# Helix by helix: a designed minibinder on a DUF1428 domain-containing protein

The target is a DUF1428 domain-containing protein from Pseudomonadota.

Target sequence: MAYIDGVLVPVPVAEQENYAAWTARVSPLFLEYGATRVFDGWGDDIKDGKINDMRTAVVAAQQENVVFSWIEWPSKAVRDEGWEKLMADPRMNESGQPPFDGTRMIFGGFAPIVDISIKNGNPS

Starting binder, 85 residues: DIWVEFYERMLRSLERRAARVMGRDERERYERRIRRLQRELERLERKFRRGEADERDEEQLHRIQREAAELMRILREAAERAENQ

Folding the sequences together gives this model.
């Protein structure tokens, strides 16, 4: 069962290509240290909420879109050790500065409650 | 710099977790190391935000990254000890 790091961040619409280039440089590093998948999604159909929604959660401005990303790990143990090694890897800084305000990024780790996949034909 | 922001939040998380698994003396030493790194990161964050960071500041960030990784390891080992008691 996968352990997940989830990320939500606002990114200026004008910076979509720069963001894509940046995440293409950073995301493979996670795979080197044991992640099994990295998904990085550009908001396409974000629903407005009366109390909150994905835009308000990250204080997205009118000219900003929301990115929803996640990192899949085979276990929490692998994820914790992977982050320890990643944090010591100088390539984390060498990937360049992303085109967004990091102070509004939110993220955290999630343990699986349900982890079922139809694409492989085997529920987990 | 996104990594400075990430490390600031990671350090706060480590401090909260240490309170749950470390004894008082170990926690106080651990927390002092965290607070020192937090101060260093605040100085670097200002420089990166202003576009004033240079090669020495990047070397400082690498040192902070390595120490943060060590602090993560220390916490993980402390949590393992607490589980085995």
């Amino acid at each position: 069962m996968a352990y997940i790091d989830g990320v939500l961040v606002p990114v200026p619409v004008a910076e979509q290509e720069n963001y894509a280039a940046w995440t293409a440089r950073v995301s493979p590093l996670f795979l080197e240290y044991g992640a099994t998948r990295v998904f990085d999604g550009w908001g396409d159909d974000i629903k407005d909420g009366k109390i909150n929604d994905m835009r308000t959660a990250v204080v997205a401005a009118q000219q900003e879109n929301v990115v929803f990303s996640w990192i899949e790990w085979p276990s929490k143990a692998v994820r914790d050790e992977g982050w320890e090694k990643l944090m010591a890897d100088p390539r984390m800084n060498e990937s360049g500065q992303p085109p967004f305000d990091g102070t509004r990024m939110i993220f955290g780790g999630f343990a699986p409650i349900v982890d079922i996949s139809i694409k492989n034909g085997n529920p987990s | 710099d996104i990594w400075v922001e990430f490390y600031e939040r990671m350090l706060r998380s480590l401090e909260r977790r240490a309170a749950r698994v470390m004894g008082r003396d170990e926690r106080e030493r651990y927390e002092r190391r965290i607070r020192r790194l937090q101060r260093e990161l605040e100085r670097l964050e200002r420089k990166f935000r202003r576009g004033e960071a240079d090669e020495r500041d990047e070397e400082q960030l690498h040192r902070i990254q390595r120490e943060a990784a060590e602090l993560m390891r220390i916490l993980r080992e402390a949590a393992e000890r607490a589980e085995n008691q």

Nobody has tested these proteins at the bench; every structure and every effect on binding described here was computed by a structure prediction model.

## Helix 1 and its partners on helix 3

The first mutant carried E5V/F6N on the binder's helix 1 and L61M on its helix 3. It ranked lower than the starting design, which served as the first working design. Neither protein was placed on the target with confidence, so contacts cannot explain the drop. The mutations removed a charge at 5, exchanged an aromatic ring for a polar amide at 6, and swapped one hydrophobic side chain for another at 61.

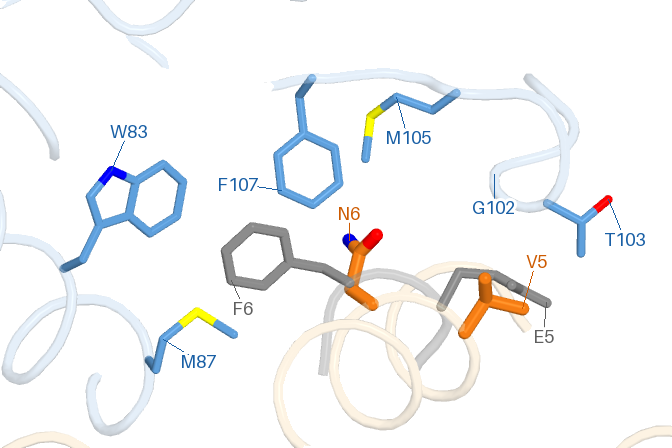
E5V and F6N in close-up, with the old side chains gray, the new ones orange and target residues W83, M87, G102, T103, M105 and F107 blue. Here and below, any dashes link polar atoms that lie close in one sampled model; the text follows the consensus of the predictions, so the two can differ.

Next came Y7M on helix 1 with Q65Y/R76N on helix 3, again built on the starting design. Together they were predicted to be damaging. Y7M gave up a ring and its hydroxyl, Q65Y brought in a bulky ring, and R76N removed a positive charge. With no reliable placement before or after, the harm cannot be assigned to any one of them.

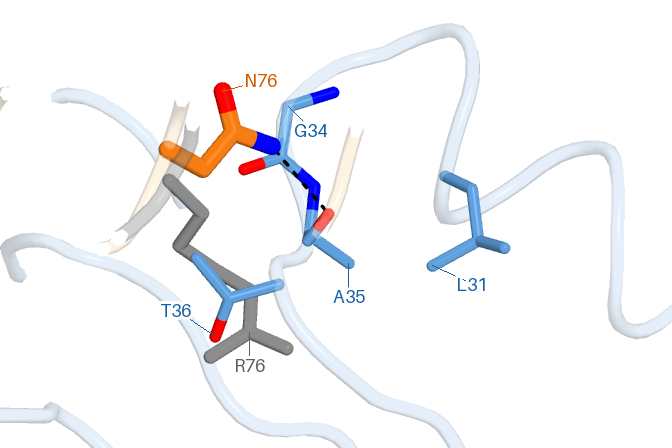
R76N in close-up, with the old binder laid onto the new pose and target residues L31, G34, A35 and T36 drawn.

I2P, at the start of helix 1, was then paired with R76L on helix 3. This mutant, too, was expected to be a weaker binder than the starting design. The arginine's charge was lost once more, this time to a greasy side chain, but the interface was still too uncertain to supply a reason.

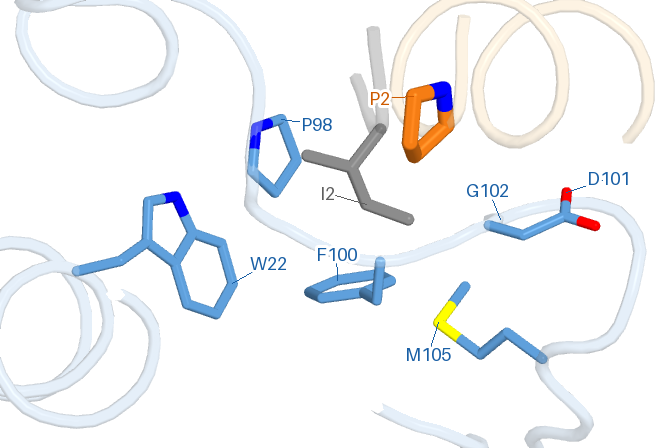
I2P in close-up, with target residues W22, P98, F100, D101, G102 and M105 drawn.

## Position 65 and the binder's N-terminus

Q65S, a single mutation on helix 3, was predicted to be advantageous, and it became the working design. Q65 had no dependable contacts to compare, but the S65 side chain hydrogen-bonded to the backbone of the target's M87. A plausible reason is size: serine is a short polar side chain that can sit close to a backbone.

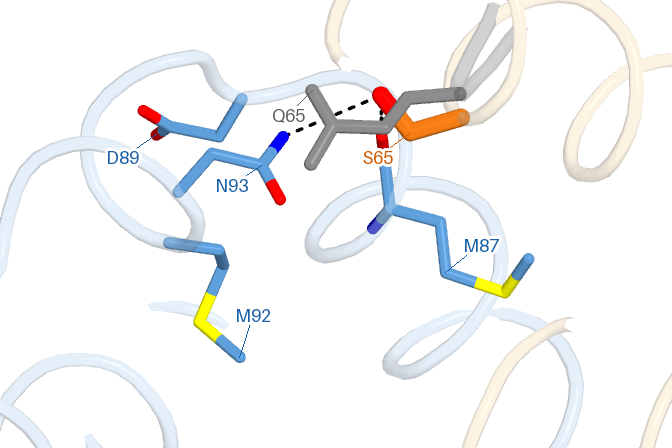
Q65S in close-up, with target residues M87, D89, M92 and N93 drawn.

D1S changed the binder's first residue, in the loop ahead of helix 1. Computed binding was essentially unchanged, and the working design kept D1. Both residues used their own backbone to hydrogen-bond to the target's Q97, which probably explains why the side chain mattered little here. Some contacts did disappear elsewhere, including I2's backbone hydrogen bond to Q97 and R76's salt bridge with the target's E81, without a visible penalty.

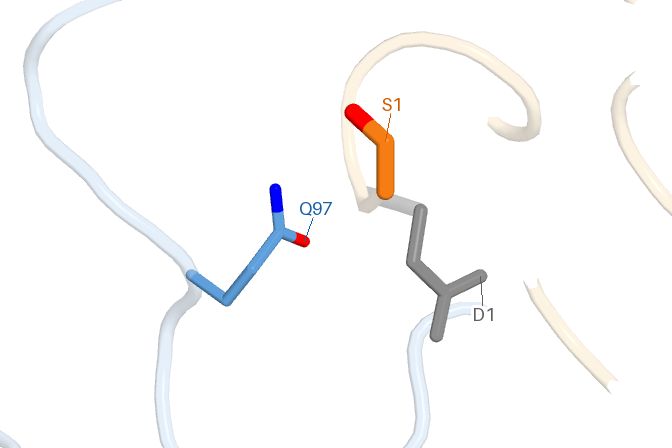
D1S in close-up, with target residue Q97 drawn.

## Helix 1 against G102, T103 and F107

E5D/F6L/R9M, all on helix 1, ranked higher than the Q65S design and were carried forward together. D5 stayed against the target's G102 and T103, as E5 had, and its side chain added a hydrogen bond to the backbone of T103. L6 gave up F6's contacts with W83 and M87, kept F107 and gained M105. M9 kept R9's contact with F107 but lost its hydrogen bonds to the backbone of T103 and M105. W3 also reached W22, and M10 reached W83. The gain belongs to the set, since no mutation was tried alone.

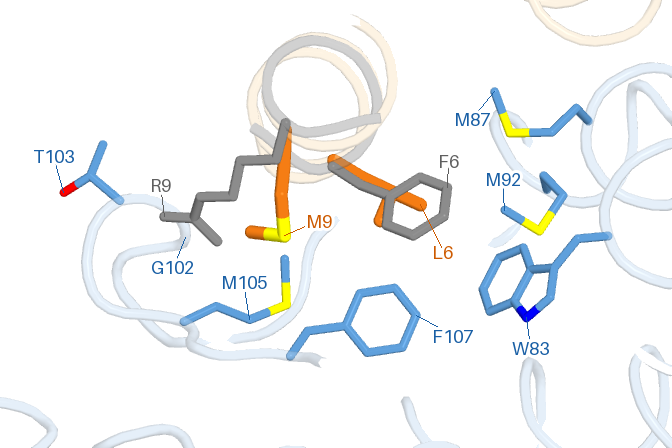
F6L and R9M in close-up, with target residues W83, M87, M92, G102, T103, M105 and F107 drawn.

D5R on helix 1 was then combined with L61I/S65R on helix 3. The mutant ranked far lower than the working design. R65 actually made more of its surroundings than S65 had: it kept the hydrogen bond to M87's backbone, added one to A88's backbone and another to N93, and lay against M87 and P90. R5, however, lost D5's hydrogen bond to T103, and R76 lost its contacts with E81. I61 was as marginal beside N93 as L61 had been. The new contacts at 65 evidently did not make up for the rest, though which change hurt most is unclear.

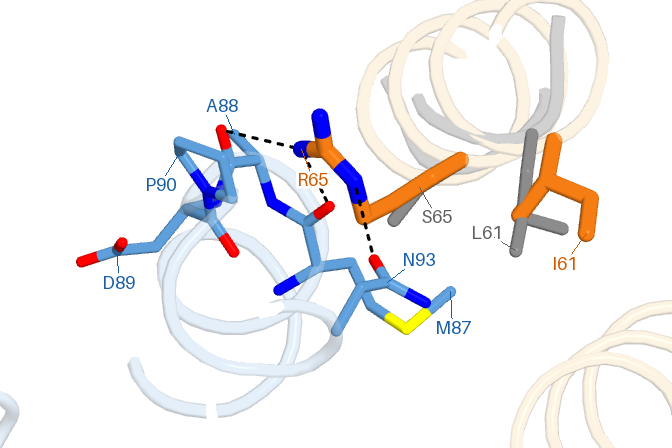
S65R and L61I in close-up, with target residues M87, A88, D89, P90 and N93 drawn.

D5L tested position 5 alone, and it was predicted to be severely damaging. L5 still rested against the target's G102 and T103, but the hydrogen bond to T103's backbone was gone. Leucine has no polar group with which to make one, and that is the likeliest reason for the fall. New hydrophobic contacts from W3, L6 and L61 did not compensate.

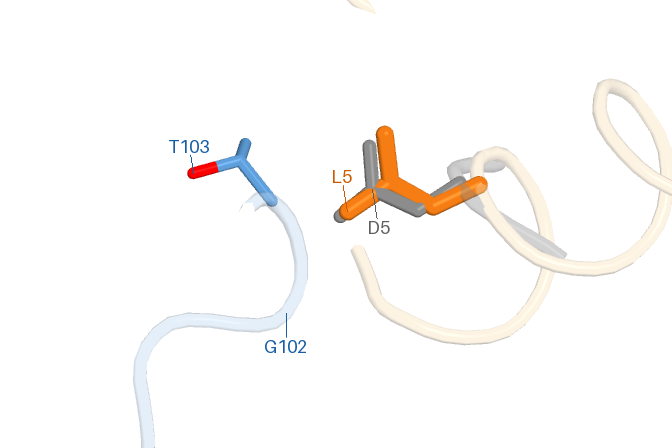
D5L in close-up, with target residues G102 and T103 drawn.

## Helix 3 beside W83 and the acidic residues

S65T/R76Y, both on helix 3, left the mutant far below the working design in computed binding. Before the change, S65 held M87's backbone, while R76 lay along the target's E81 and formed salt bridges with E81 and E84. Afterward the binder could no longer be placed reliably. Tyrosine carries no positive charge to pair with those acids, which may be part of the reason, but T65 changed at the same time.

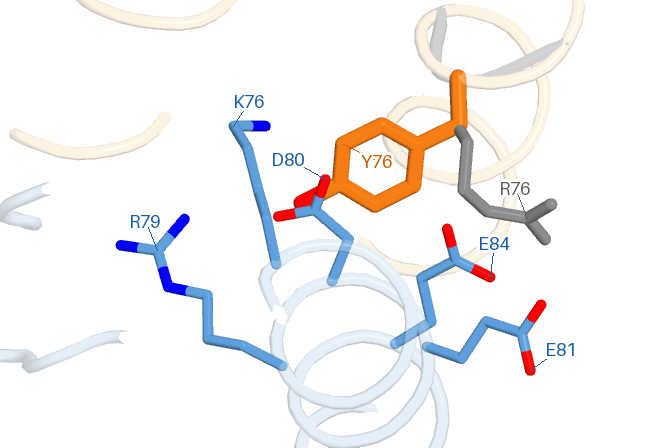
R76Y in close-up, the mutant laid onto the earlier design's pose, with target residues K76, R79, D80, E81 and E84 drawn.

R17L on helix 1 and H62F/M72Q on helix 3 were introduced together, and the mutant was expected to be a much weaker binder. In the working design, R17 sat near the target's K76, an unhelpful pairing of positive charges. H62 touched P90 and N93 and hydrogen-bonded to N93, while M72 covered W83 and E84. The mutant had no trustworthy placement. Relieving the R17 clash of charges did not save it, and the polar Q72 may have suited W83 poorly.

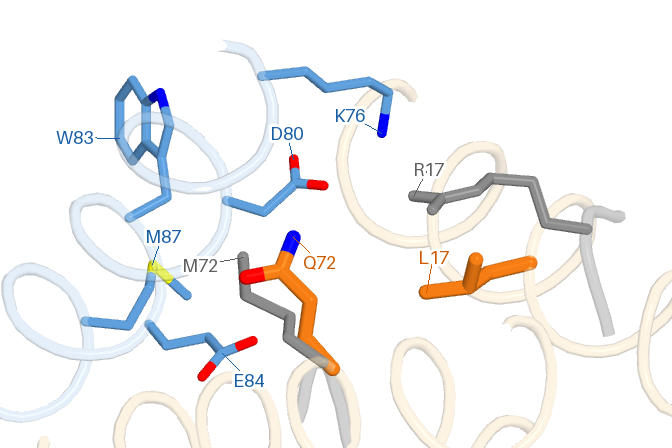
M72Q and R17L in close-up, the mutant laid onto the earlier design's pose, with target residues K76, D80, W83, E84 and M87 drawn.

M72V examined position 72 by itself. Computed binding went down sharply. V72 kept no lasting contact with the target, whereas M72 had rested on W83 and E84; valine is shorter and probably could not reach. M10 also lost W83, and R76 lost E81. L6 gained W83 and M9 gained M105, but that was not enough.

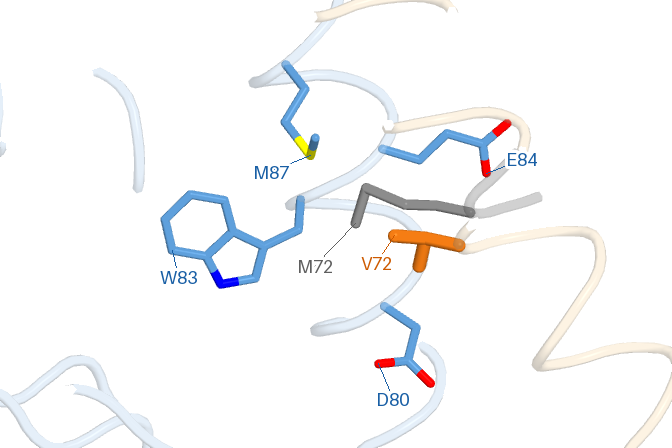
M72V in close-up, with target residues D80, W83, E84 and M87 drawn.

D1F in the N-terminal loop, Y7D on helix 1 and R76I on helix 3 made up the next mutant, which ranked far below the working design. D1 had hydrogen-bonded to Q97, Y7 had rested on M87 and hydrogen-bonded to N93, and R76 had paired with E81 and E84. None of this survived in a dependable form. Isoleucine cannot replace arginine's charge, but the three effects cannot be separated.

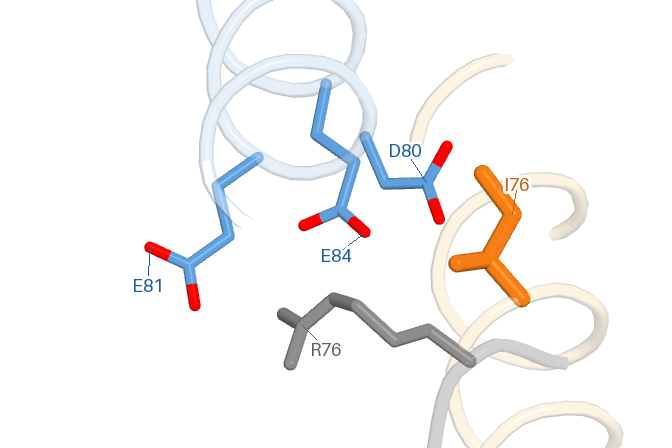
R76I in close-up, the mutant laid onto the earlier design's pose, with target residues D80, E81 and E84 drawn.

## Helix 3 against M87 and A88

R66A/A69G trimmed two neighboring side chains on helix 3. The pair was expected to help, and it became the working design. R66 had made only fleeting contact with the target's M87 and A88; A66 settled against A88. G69 had a looser hold on E84 and M87 than A69 and lost A88. L61 gained contact with N93, while H62 lost it. Smaller side chains may let the helix sit more comfortably here, though neither mutation was isolated.

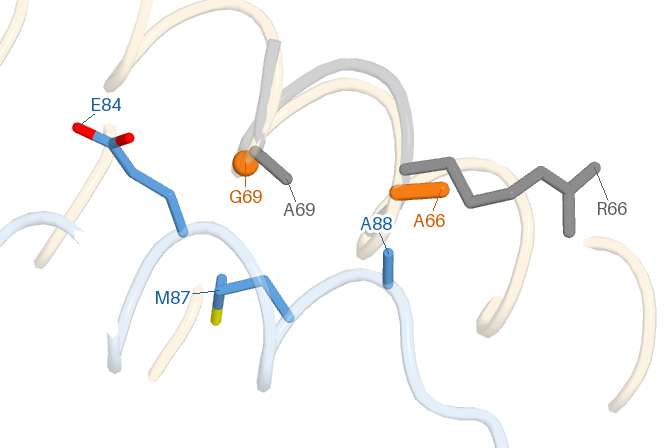
A69G and R66A in close-up, with target residues E84, M87 and A88 drawn.

## The N-terminal residues around Q97 and F100

I2Q/D5H on helix 1 and L61I on helix 3 were predicted to be highly damaging in combination. I2 had touched P98, F100 and M105, with its backbone hydrogen-bonded to Q97; Q2 kept only P98. H5 stayed beside G102 and T103 but lost the hydrogen bond to T103's backbone, even as it removed D5's negative charge from near the target's D101. I61 still touched N93. Polar glutamine is probably a poor match for this largely hydrophobic pocket, but D5H may share the blame.

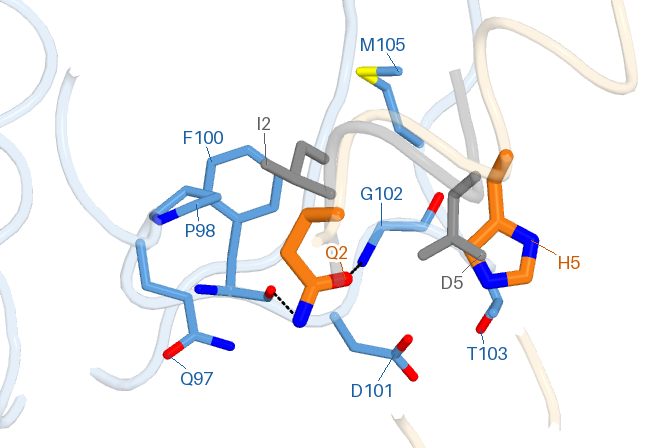
I2Q and D5H in close-up, with target residues Q97, P98, F100, D101, G102, T103 and M105 drawn.

D1L in the loop and R73N on helix 3 sent the mutant far down the ranking. L1 lay against the target's Q97 but could not replace the hydrogen bond D1 had made, as its side chain is nonpolar. I2's backbone hydrogen bond to Q97 went too. N73 still touched E84, though without arginine's charge. W3 gained a hydrogen bond to M92's backbone, yet the overall effect was strongly negative.

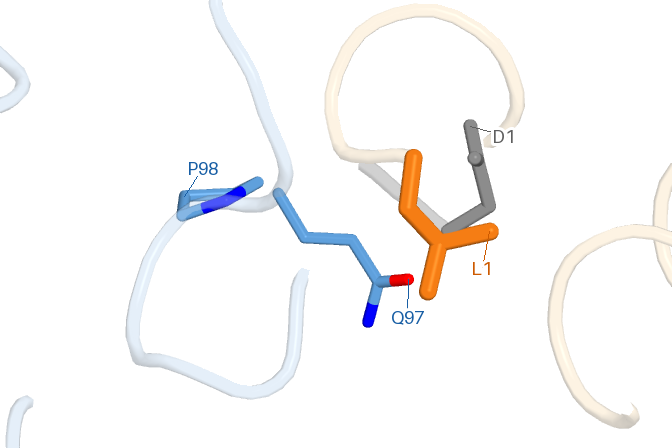
D1L in close-up, with target residues Q97 and P98 drawn.

I2G/W3Y on helix 1 were joined by H62D on helix 3, and the mutant was expected to be a far weaker binder. I2 had filled the space by P98, F100 and M105, W3 had covered W22, M92 and N93, and H62 had touched A88 and P90. No reliable placement remained. Glycine has no side chain to fill I2's place, a probable contributor among three simultaneous changes.

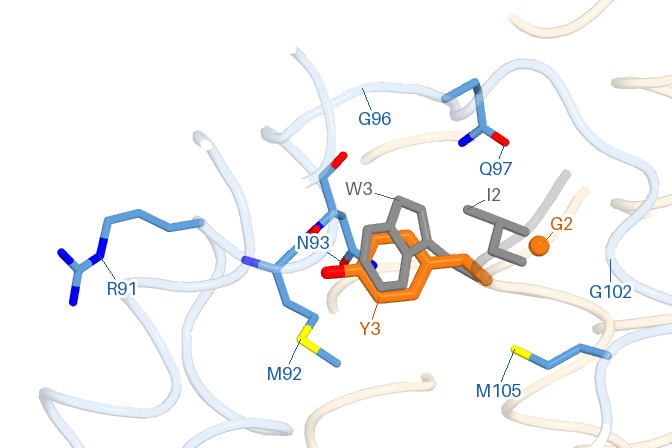
W3Y and I2G in close-up, the mutant laid onto the earlier design's pose, with target residues R91, M92, N93, G96, Q97, G102 and M105 drawn.

## Helix 3 near P90 and N93, and its far end

A19P on helix 1 and H62N/A68L on helix 3 formed a mutant that ranked higher than the R66A/A69G design and replaced it. N62 gave up A88, kept P90 and hydrogen-bonded to N93. L68 lay against M87, which A68 had scarcely reached, as expected of a larger hydrophobic side chain. Position 19 had no lasting contact before or after, so its part is unexplained. W3, L6 and Y7 also gained contacts, and the credit stays with the group.

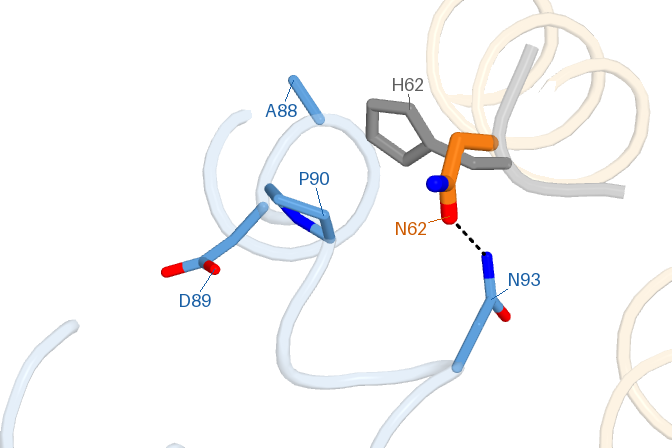
H62N in close-up, with target residues A88, D89, P90 and N93 drawn.

E83A, near the end of helix 3, was predicted to be tolerated, with no real change in rank, and the working design kept E83. Neither side chain held any contact with the target, which fits the flat result. S65 lost its contact with M87's side chain, with no evident cost.

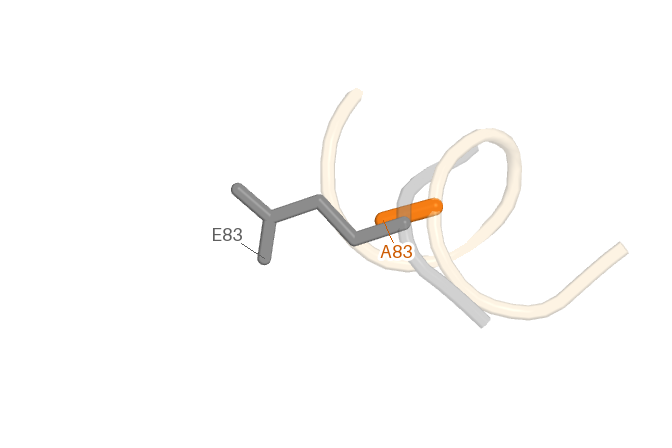
E83A in close-up, with no target residue close enough to be drawn.

The best design overall was therefore the A19P/H62N/A68L mutant, predicted to be a far stronger binder than the starting design: DIWVDLYEMMLRSLERRAPRVMGRDERERYERRIRRLQRELERLERKFRRGEADERDEEQLNRISAELGELMRILREAAERAENQ

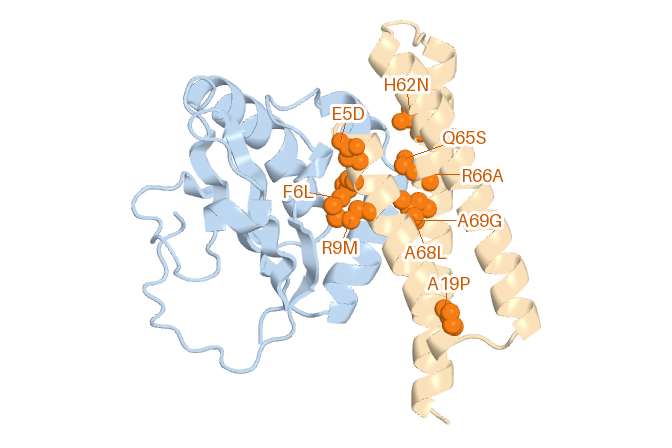
The whole final complex, with the target pale blue, the binder pale orange and the side chains that differ from the start shown as orange spheres.

## What this target wants from a binder

The predictions favor a binder that lays the start of helix 1 and one face of helix 3 across the target. The clearest lessons come from mutations made alone. Position 5 wants aspartate, whose side chain reaches T103's backbone; leucine kept the neighboring contacts and still ranked far lower. Position 72 wants methionine, long enough to cover W83 and E84, where valine fell short. Position 65 favors serine over glutamine, beside M87's backbone.

Other preferences are less certain, because the mutations came in groups. I2 and W3 appear to want bulky hydrophobic and aromatic side chains, facing P98, F100 and M105 in one case and W22 and M92 in the other. L6, M9 and M10 add hydrophobic cover over W83, M105 and F107. Y7 and N62 combine contact with a hydrogen bond to N93. A66 and L68 suit the surface around A88 and M87. At position 1, serine was tolerated in place of aspartate, while phenylalanine and leucine appeared only in mutants that ranked far lower.

Position 76 is best left as arginine, facing the acidic D80 and E84: every mutant that replaced it ranked lower, though always with other changes present. The predictions advise against losing that charge, giving up the polar contacts at 5, or shortening the side chain at 72. They also show that extra contacts elsewhere need not repay such losses.